# Nanobody substitutions against a Nonlabens STAS/SEC14 domain-containing protein

Target, a STAS/SEC14 domain-containing protein from Nonlabens (possibly one domain of it): MIKLIAVENPEILAFKVIQELEKDDVDWLIERIAKREKRQDESVLLYVEFEDFGELTITRIWDHFKMLLNHIMELLATVKKIAVVTSNISLREKLSMEFKIVPKIAFNSFDLHEKDVAADWLVKEK

Starting binder, a nanobody: QVQLVESGGGLVQAGGSLRLSCAASGRTSSIDIMAWFRQAPGKEREFVAAVNRDGYTLYADSVKGRFTISRDNAKNTVFLQMNSLKPEDTAVYYCAAFVWSDRGKRRRAINYWGQGTQVTVSS

The two are predicted to dock like this:
Amino acid sequence: MIKLIAVENPEILAFKVIQELEKDDVDWLIERIAKREKRQDESVLLYVEFEDFGELTITRIWDHFKMLLNHIMELLATVKKIAVVTSNISLREKLSMEFKIVPKIAFNSFDLHEKDVAADWLVKEK
Amino acid sequence: QVQLVESGGGLVQAGGSLRLSCAASGRTSSIDIMAWFRQAPGKEREFVAAVNRDGYTLYADSVKGRFTISRDNAKNTVFLQMNSLKPEDTAVYYCAAFVWSDRGKRRRAINYWGQGTQVTVSS
């Protein structure tokens, strides 16, 4: 399940992943990003927070997160920066490696206690 | 204005190999990512592999360890080496090129697609 959340800065489009990520969640996420990009006429600053999950749950989330690869062209067109917030070191490493394919999307990851740092990083000019 | 032409598809027995090629022509210096997608009958098109200018690669799990994408930037050609082929790999394989530029606060992106090449894996 994925839901929209609020963060202090209204320029940030923020989501929280709860329990598991399914195909319908991925499709919904892509649609929300595209709508936001079109509405603001500007590339999206994306914040994604993951709940503190067990390792089996992280493996399942990672398998479904890779469904974003079917939308790689849409992501390249609509997203400027992505901050991922999670306590799972393995997930942070996997995402950092995968985002090397798209260096024009700025990517960073943060621990769950660094939520404000993640938000501040997203609104930096570079 | 980028044109993509695929080649190398065909019929092969399970366990066999094929090498797909995709040659880009036109404004090829602007291509940031080249990729392969595939579509089986009655299914949605799915990502297979991608490679950027710097040689970083990305693979779908279903092909990782069996398929290898590579890129010749001088010839603007991308290859897909497909080993240990399975009947599930039967599909039309499409080459894609992704070009983008920043224009103010927006990114402008253009996708180019080839016509596809059939790969059929018999059991």

Numbering is sequential along each chain, with no antibody scheme. Every structure and effect here is computed, and nothing is measured in a lab.

The site is largely helical. On the target, L69, M73, L76 and I101 offer hydrophobic surface, with K66, E98, K100 and K104 around them and acidic E37, D41 and E42 to one side. The starting binder reaches it through CDR2, CDR3 and the framework.

## Round 1: F98A + W100P + N111P

I'd call F98A + W100P + N111P a predicted winner for binding the target. In CDR3, binder F98 lies against target M73 and L76, which A98 only grazes. P100 keeps the tryptophan's contact with target K104 but drops L76, and P111 stays on M73.

Binder K105 and R107 lose hydrogen bonds to the target's backbone, while binder F37 and A96 gain target M73 and binder F47 gains target I72. Removing aromatic bulk may let the nanobody's body sit closer, though no single substitution can take the credit. All three carry forward as the running best.

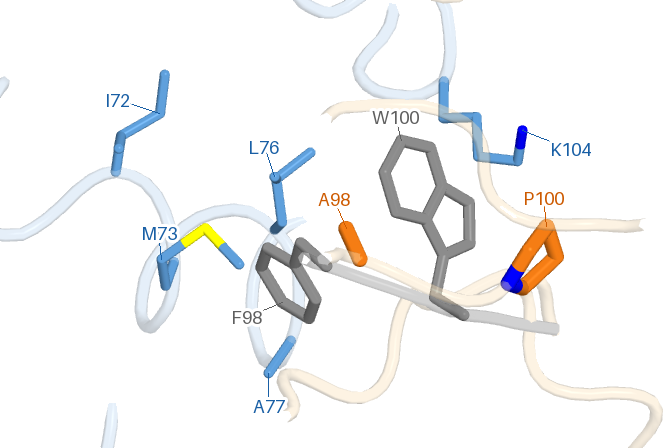
W100P and F98A near target M73, L76 and K104, with old side chains gray, new ones orange and target residues blue. In every panel, a dashed line is a polar contact in that particular model; only those that persist from model to model count as bonds in the text.

## Round 2: D32S + Y56D + A97P

Predicted binding after D32S + Y56D + A97P: sharply reduced. In the running best, binder D32 (CDR1) touches target K104, Y56 (CDR2) rests on target K100, and A97 (CDR3) skims target M73. The variant cannot be placed reliably, so its contacts are unknown. Proline removes a backbone NH and might distort the base of CDR3. The running best stays.

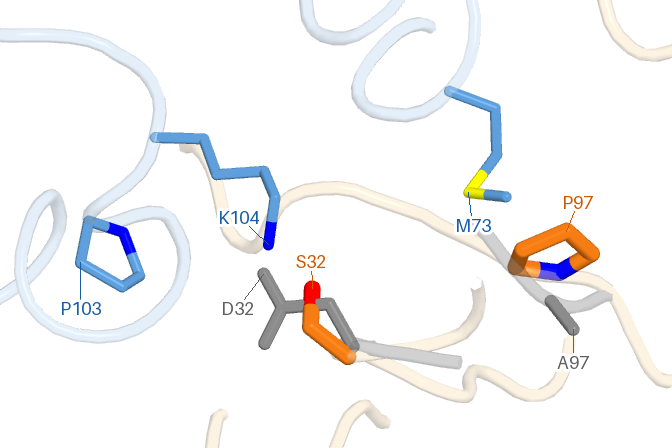
D32S and A97P near target M73, P103 and K104, with the variant laid onto the earlier pose.

## Round 3: I33V + T57M + A98L

Adding I33V + T57M + A98L should make predicted binding weaker. Shortening binder I33 in CDR1 loses target I101, and M57 in CDR2 remains as marginal as the threonine. L98 restores contact with target M73 and L76, but binder A109 loses its packing and backbone hydrogen bond with target L76. Filling position 98 may displace neighbors. None is kept.

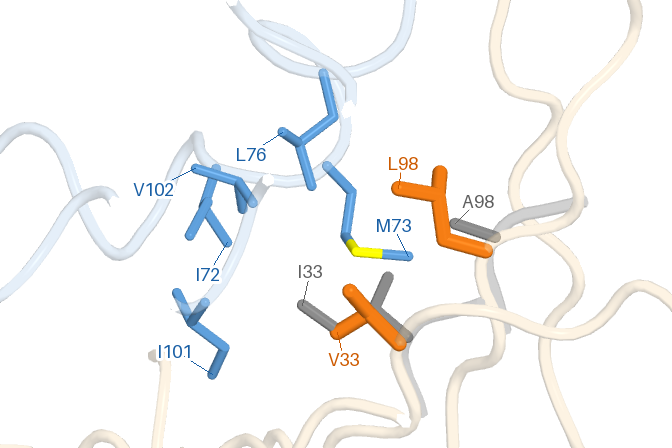
I33V and A98L near target M73, L76 and I101.

## Round 4: A98L + P100L + D102G

I'd call A98L + P100L + D102G a predicted loser for binding. Binder L98 again meets target M73 and L76, L100 keeps target K104, and CDR3 position 102 stays clear of the target.

Binder I33 shifts from target I101 to L76, and binder R108 gains a salt bridge to target D41. However, binder N52 and Y56 both release target K100, suggesting that changes in CDR3 can loosen CDR2. The running best holds.

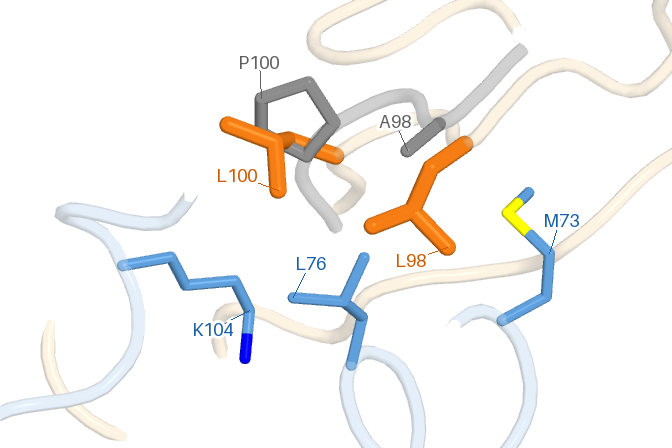
A98L and P100L near target M73, L76 and K104.

## Round 5: D32E + Y56D + A97I

Predicted binding after D32E + Y56D + A97I: about unchanged. Binder E32 and D56 loosen the contacts with target K104 and K100, respectively. I97 still only brushes target M73, and binder I33 trades target I101 for M73. Since Y56D is tolerated here, it seems unlikely to explain round 2 alone. Nothing carries forward.

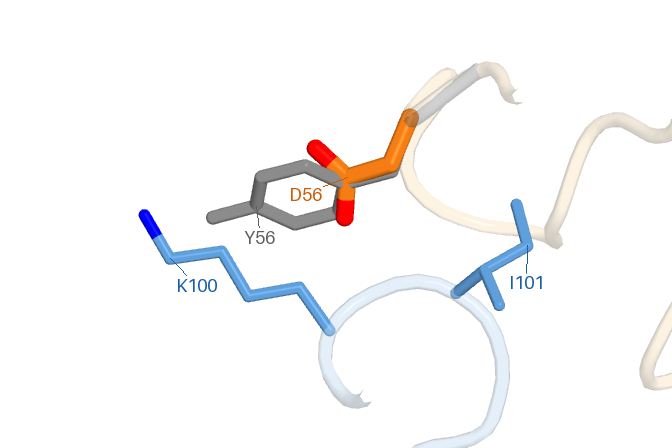
Y56D near target K100 and I101.

## Round 6: Y56T + L58P + R107N

Adding Y56T + L58P + R107N is predicted to make binding much weaker. Binder T56 loses target K100. P58 retains target I101, but binder N52 no longer rests against it. In CDR3, N107 replaces an arginine near the like-charged target K126 and makes a backbone hydrogen bond to target S43. That looks helpful, so I suspect the damage lies in CDR2, where proline could strain the strand. The set is dropped.

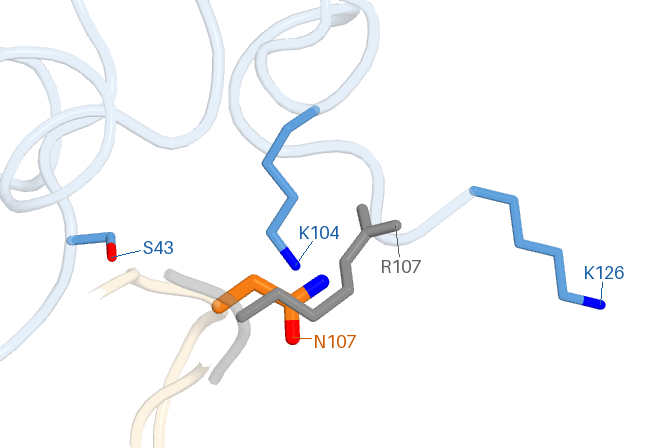
R107N near target S43, K104 and K126.

## Round 7: I33K + P100G + R106N

I'd call I33K + P100G + R106N a heavy predicted loser. Beforehand, binder I33 touches target I101, P100 touches target K104, and R106 in CDR3 forms a salt bridge with target D41. No dependable pose emerges afterward. A charge on hydrophobic surface, a floppier loop and a lost ion pair are all plausible causes. The running best stays.

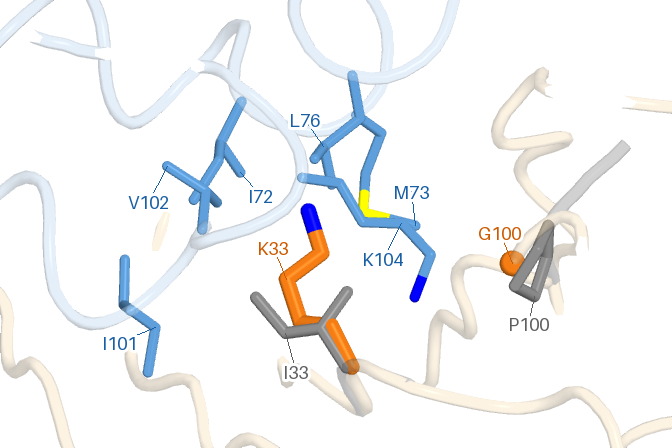
I33K and P100G near target L76, I101 and K104, with the variant laid onto the earlier pose.

## Round 8: Y56L + R107F + R108Q

Predicted binding after Y56L + R107F + R108Q: essentially unchanged. Binder L56 keeps target K100, while F107 removes the charge near target K126 and bonds through its backbone to S43. Binder Q108 exchanges a salt bridge with target E37 for contact with A77. Binder D61 gains packing against target K66, and binder N52 loses its hydrogen bond to target K100. Gains and losses may cancel, and none is kept.

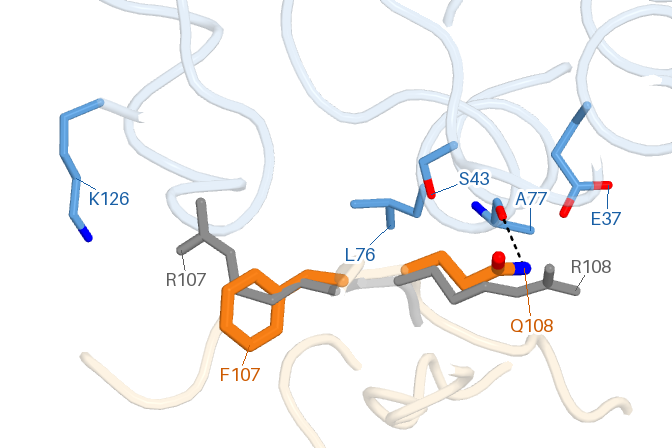
R108Q and R107F near target E37, S43, A77 and K126.

## Round 9: Y56H + A97P + R103M

Adding Y56H + A97P + R103M should make predicted binding far weaker. Binder H56 still lies against target K100, and CDR3 position 103 makes no lasting contact either way. P97 loses its faint touch on target M73, and neighboring binder A96 loses M73 too, although binder I33 gains target L76 and V102.

Both A97P variants fare badly, whereas the A97I variant holds level. That suggests a backbone problem, without isolating it. The running best holds.

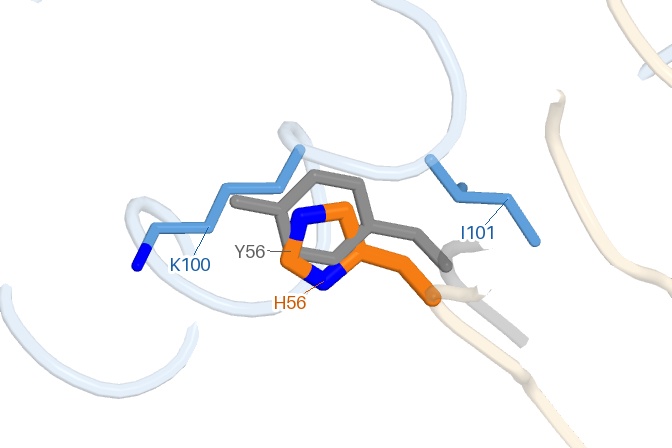
Y56H near target K100 and I101.

## Round 10: A109V

I'd call A109V neutral for predicted binding. This CDR3 position keeps its side-chain contact with target L76 but loses the backbone hydrogen bond to it. Valine's extra bulk may compensate, or the bond may matter little, so its loss alone probably doesn't explain round 3. Alanine stays.

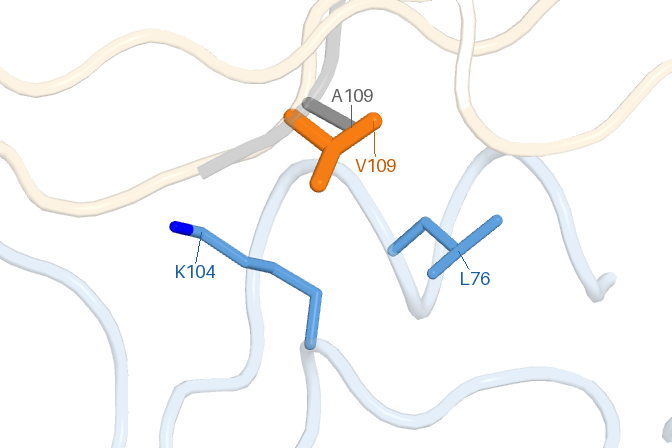
A109V near target L76 and K104.

## Round 11: A98R + P100I + R107A

Predicted binding after A98R + P100I + R107A: greatly reduced. Binder R98 puts a charged side chain against hydrophobic target L76, I100 keeps target K104, and A107 only skims target S43. Binder I33 loses target I101, and binder A109 loses its backbone bond to target L76. Every variant that enlarges A98 has fallen behind, consistent with crowding, though each has other substitutions. The set is dropped.

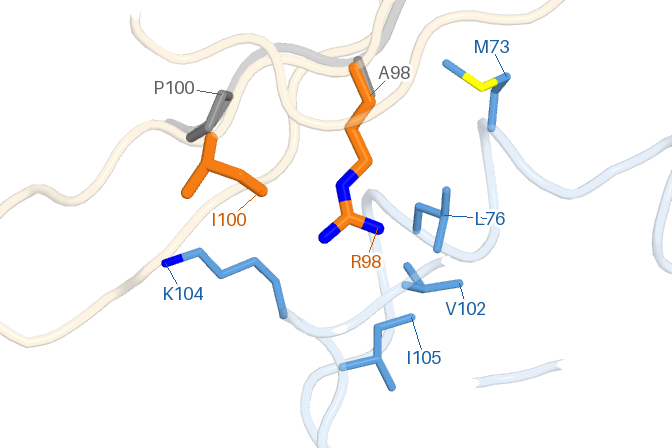
A98R and P100I near target M73, L76 and K104.

## Round 12: I33L

Adding I33L should make predicted binding tighter. Binder I33 contacts target I101, whereas L33 reaches target I72 and L76 as well. Leucine has the same size but branches farther from the backbone, which apparently lets it span this hydrophobic patch. The gain belongs to this lone substitution, and it joins the running best.

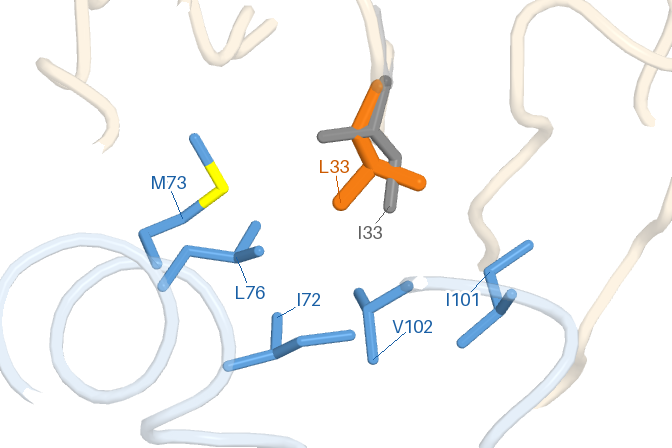
I33L near target I72, L76 and I101.

## Round 13: L58V

I'd call L58V neutral in the prediction. Both side chains at this CDR2 position touch target L69 and I101, so leucine's extra length seems to add little. L58 stays.

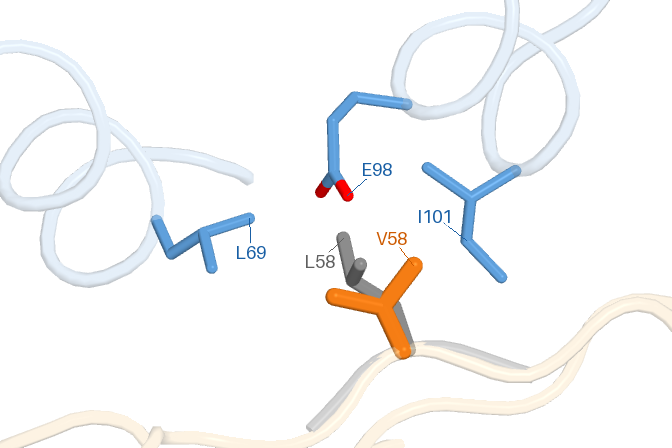
L58V near target L69, E98 and I101.

## Round 14: Y56W + A96M + P100Q

Predicted binding after Y56W + A96M + P100Q: strongly reduced. Binder W56 adds target M97 to K100 and I101, M96 keeps target M73, and Q100 gains a hydrogen bond to the backbone of target L76.

Despite these and other new contacts, binder F37 loses target N70 and M73, and binder F47 loses target I72. Larger side chains may prop the framework away, undoing packing gained in round 1. None is kept.

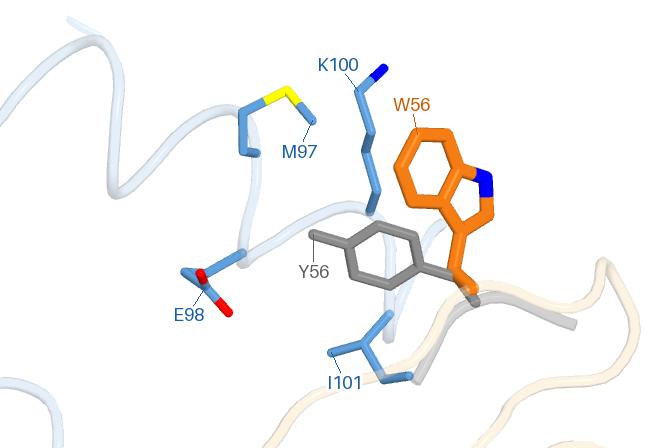
Y56W near target M97, K100 and I101.

## Round 15: L58Q + S101R + A109D

Adding L58Q + S101R + A109D is expected to make binding tighter. Binder Q58 gives up target L69, keeps I101 and gains a hydrogen bond to target E98. CDR3 position 101 has no stable contact before or after. Binder D109 preserves alanine's packing and backbone bond with target L76 and adds a salt bridge to target K104.

Binder D32 and D102 now pair with that lysine too. Matching the polar rim probably helps, though the individual shares are unknown. All three enter the running best.

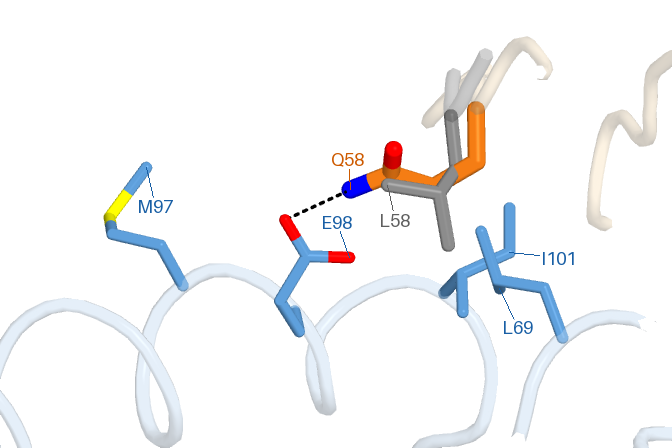
L58Q near target L69, E98 and I101.

## Round 16: Y56D + Q58L + D109A

I'd call Y56D + Q58L + D109A a predicted loser. Binder D56 only grazes target K100 and I101. L58 regains target L69 but loses the hydrogen bond to E98, and A109 loses the salt bridge to target K104. Binder L33 also releases target I72, and binder F47 no longer lies against target N70.

Y56D was tolerated in round 5, which points toward the two reversions, although the background differs. The running best holds.

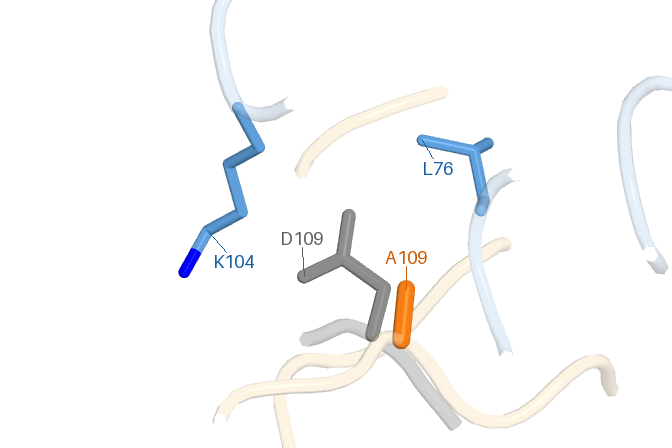
D109A near target L76 and K104.

## Round 17: A50V + N52I + Y56G

Predicted binding after A50V + N52I + Y56G: much reduced. In CDR2, V50 keeps target I101. I52 touches target I101 and P103 but cannot make asparagine's hydrogen bonds to the backbone of target K100 and I101, and G56 loses contact altogether. Binder L33 also loses target I72 and I101, and binder D32 loses its salt bridge. Hydrophobic contact seems a poor replacement for the asparagine anchor, though N52I is not isolated. The set is dropped.

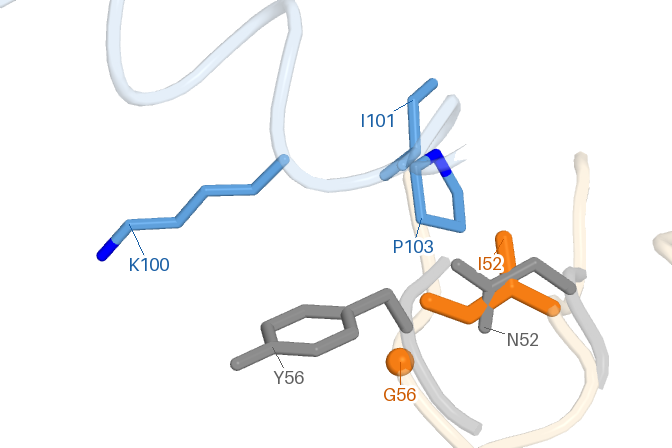
N52I and Y56G near target K100, I101 and P103.

## The final design

The overall best comes from round 15 and carries I33L + L58Q + F98A + W100P + S101R + A109D + N111P. Its modelled interface is confident, and its predicted binding is far better than the start's.

Final sequence: QVQLVESGGGLVQAGGSLRLSCAASGRTSSIDLMAWFRQAPGKEREFVAAVNRDGYTQYADSVKGRFTISRDNAKNTVFLQMNSLKPEDTAVYYCAAAVPRDRGKRRRDIPYWGQGTQVTVSS

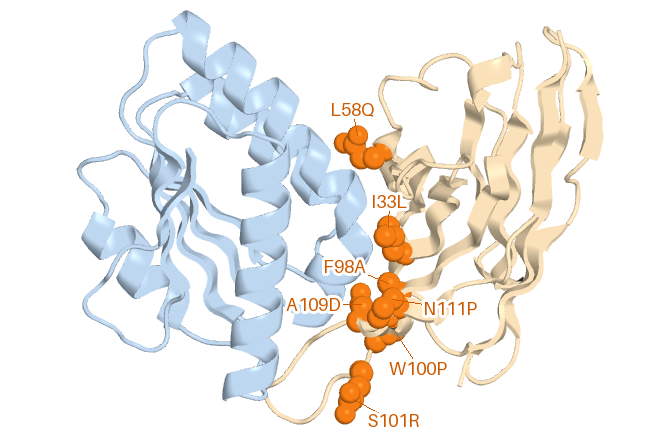
The whole final complex, target pale blue and binder pale orange, with side chains that differ from the start as orange spheres.

## What this target wants

The predictions favor close hydrophobic packing at the center. Binder L33 spans target I72, L76 and I101, the clearest isolated gain. Framework F47 covers target L69, N70 and I72, while binder F37, A96, P111 and W113 surround target M73. Compact residues at binder 96, 98 and 100 appear to leave room for this fit.

At the rim, they favor matched polar groups. Binder N52 bonds to the backbone of target K100 and I101, and binder Q58 to target E98. Binder aspartates 32, 102 and 109 meet target K104, and binder D61 meets target K66. Binder R106 and R108 face the target's acidic patch at E37 and D41. Binder positions 56 and 107 tolerate some variety.

On evidence from combined substitutions, the predictions argue against proline at binder 58 or 97, lysine at 33, a hydrophobic replacement for N52, and added bulk at 96 or 98. Extra contact at one position can coincide with weaker predicted binding when neighboring residues lose theirs.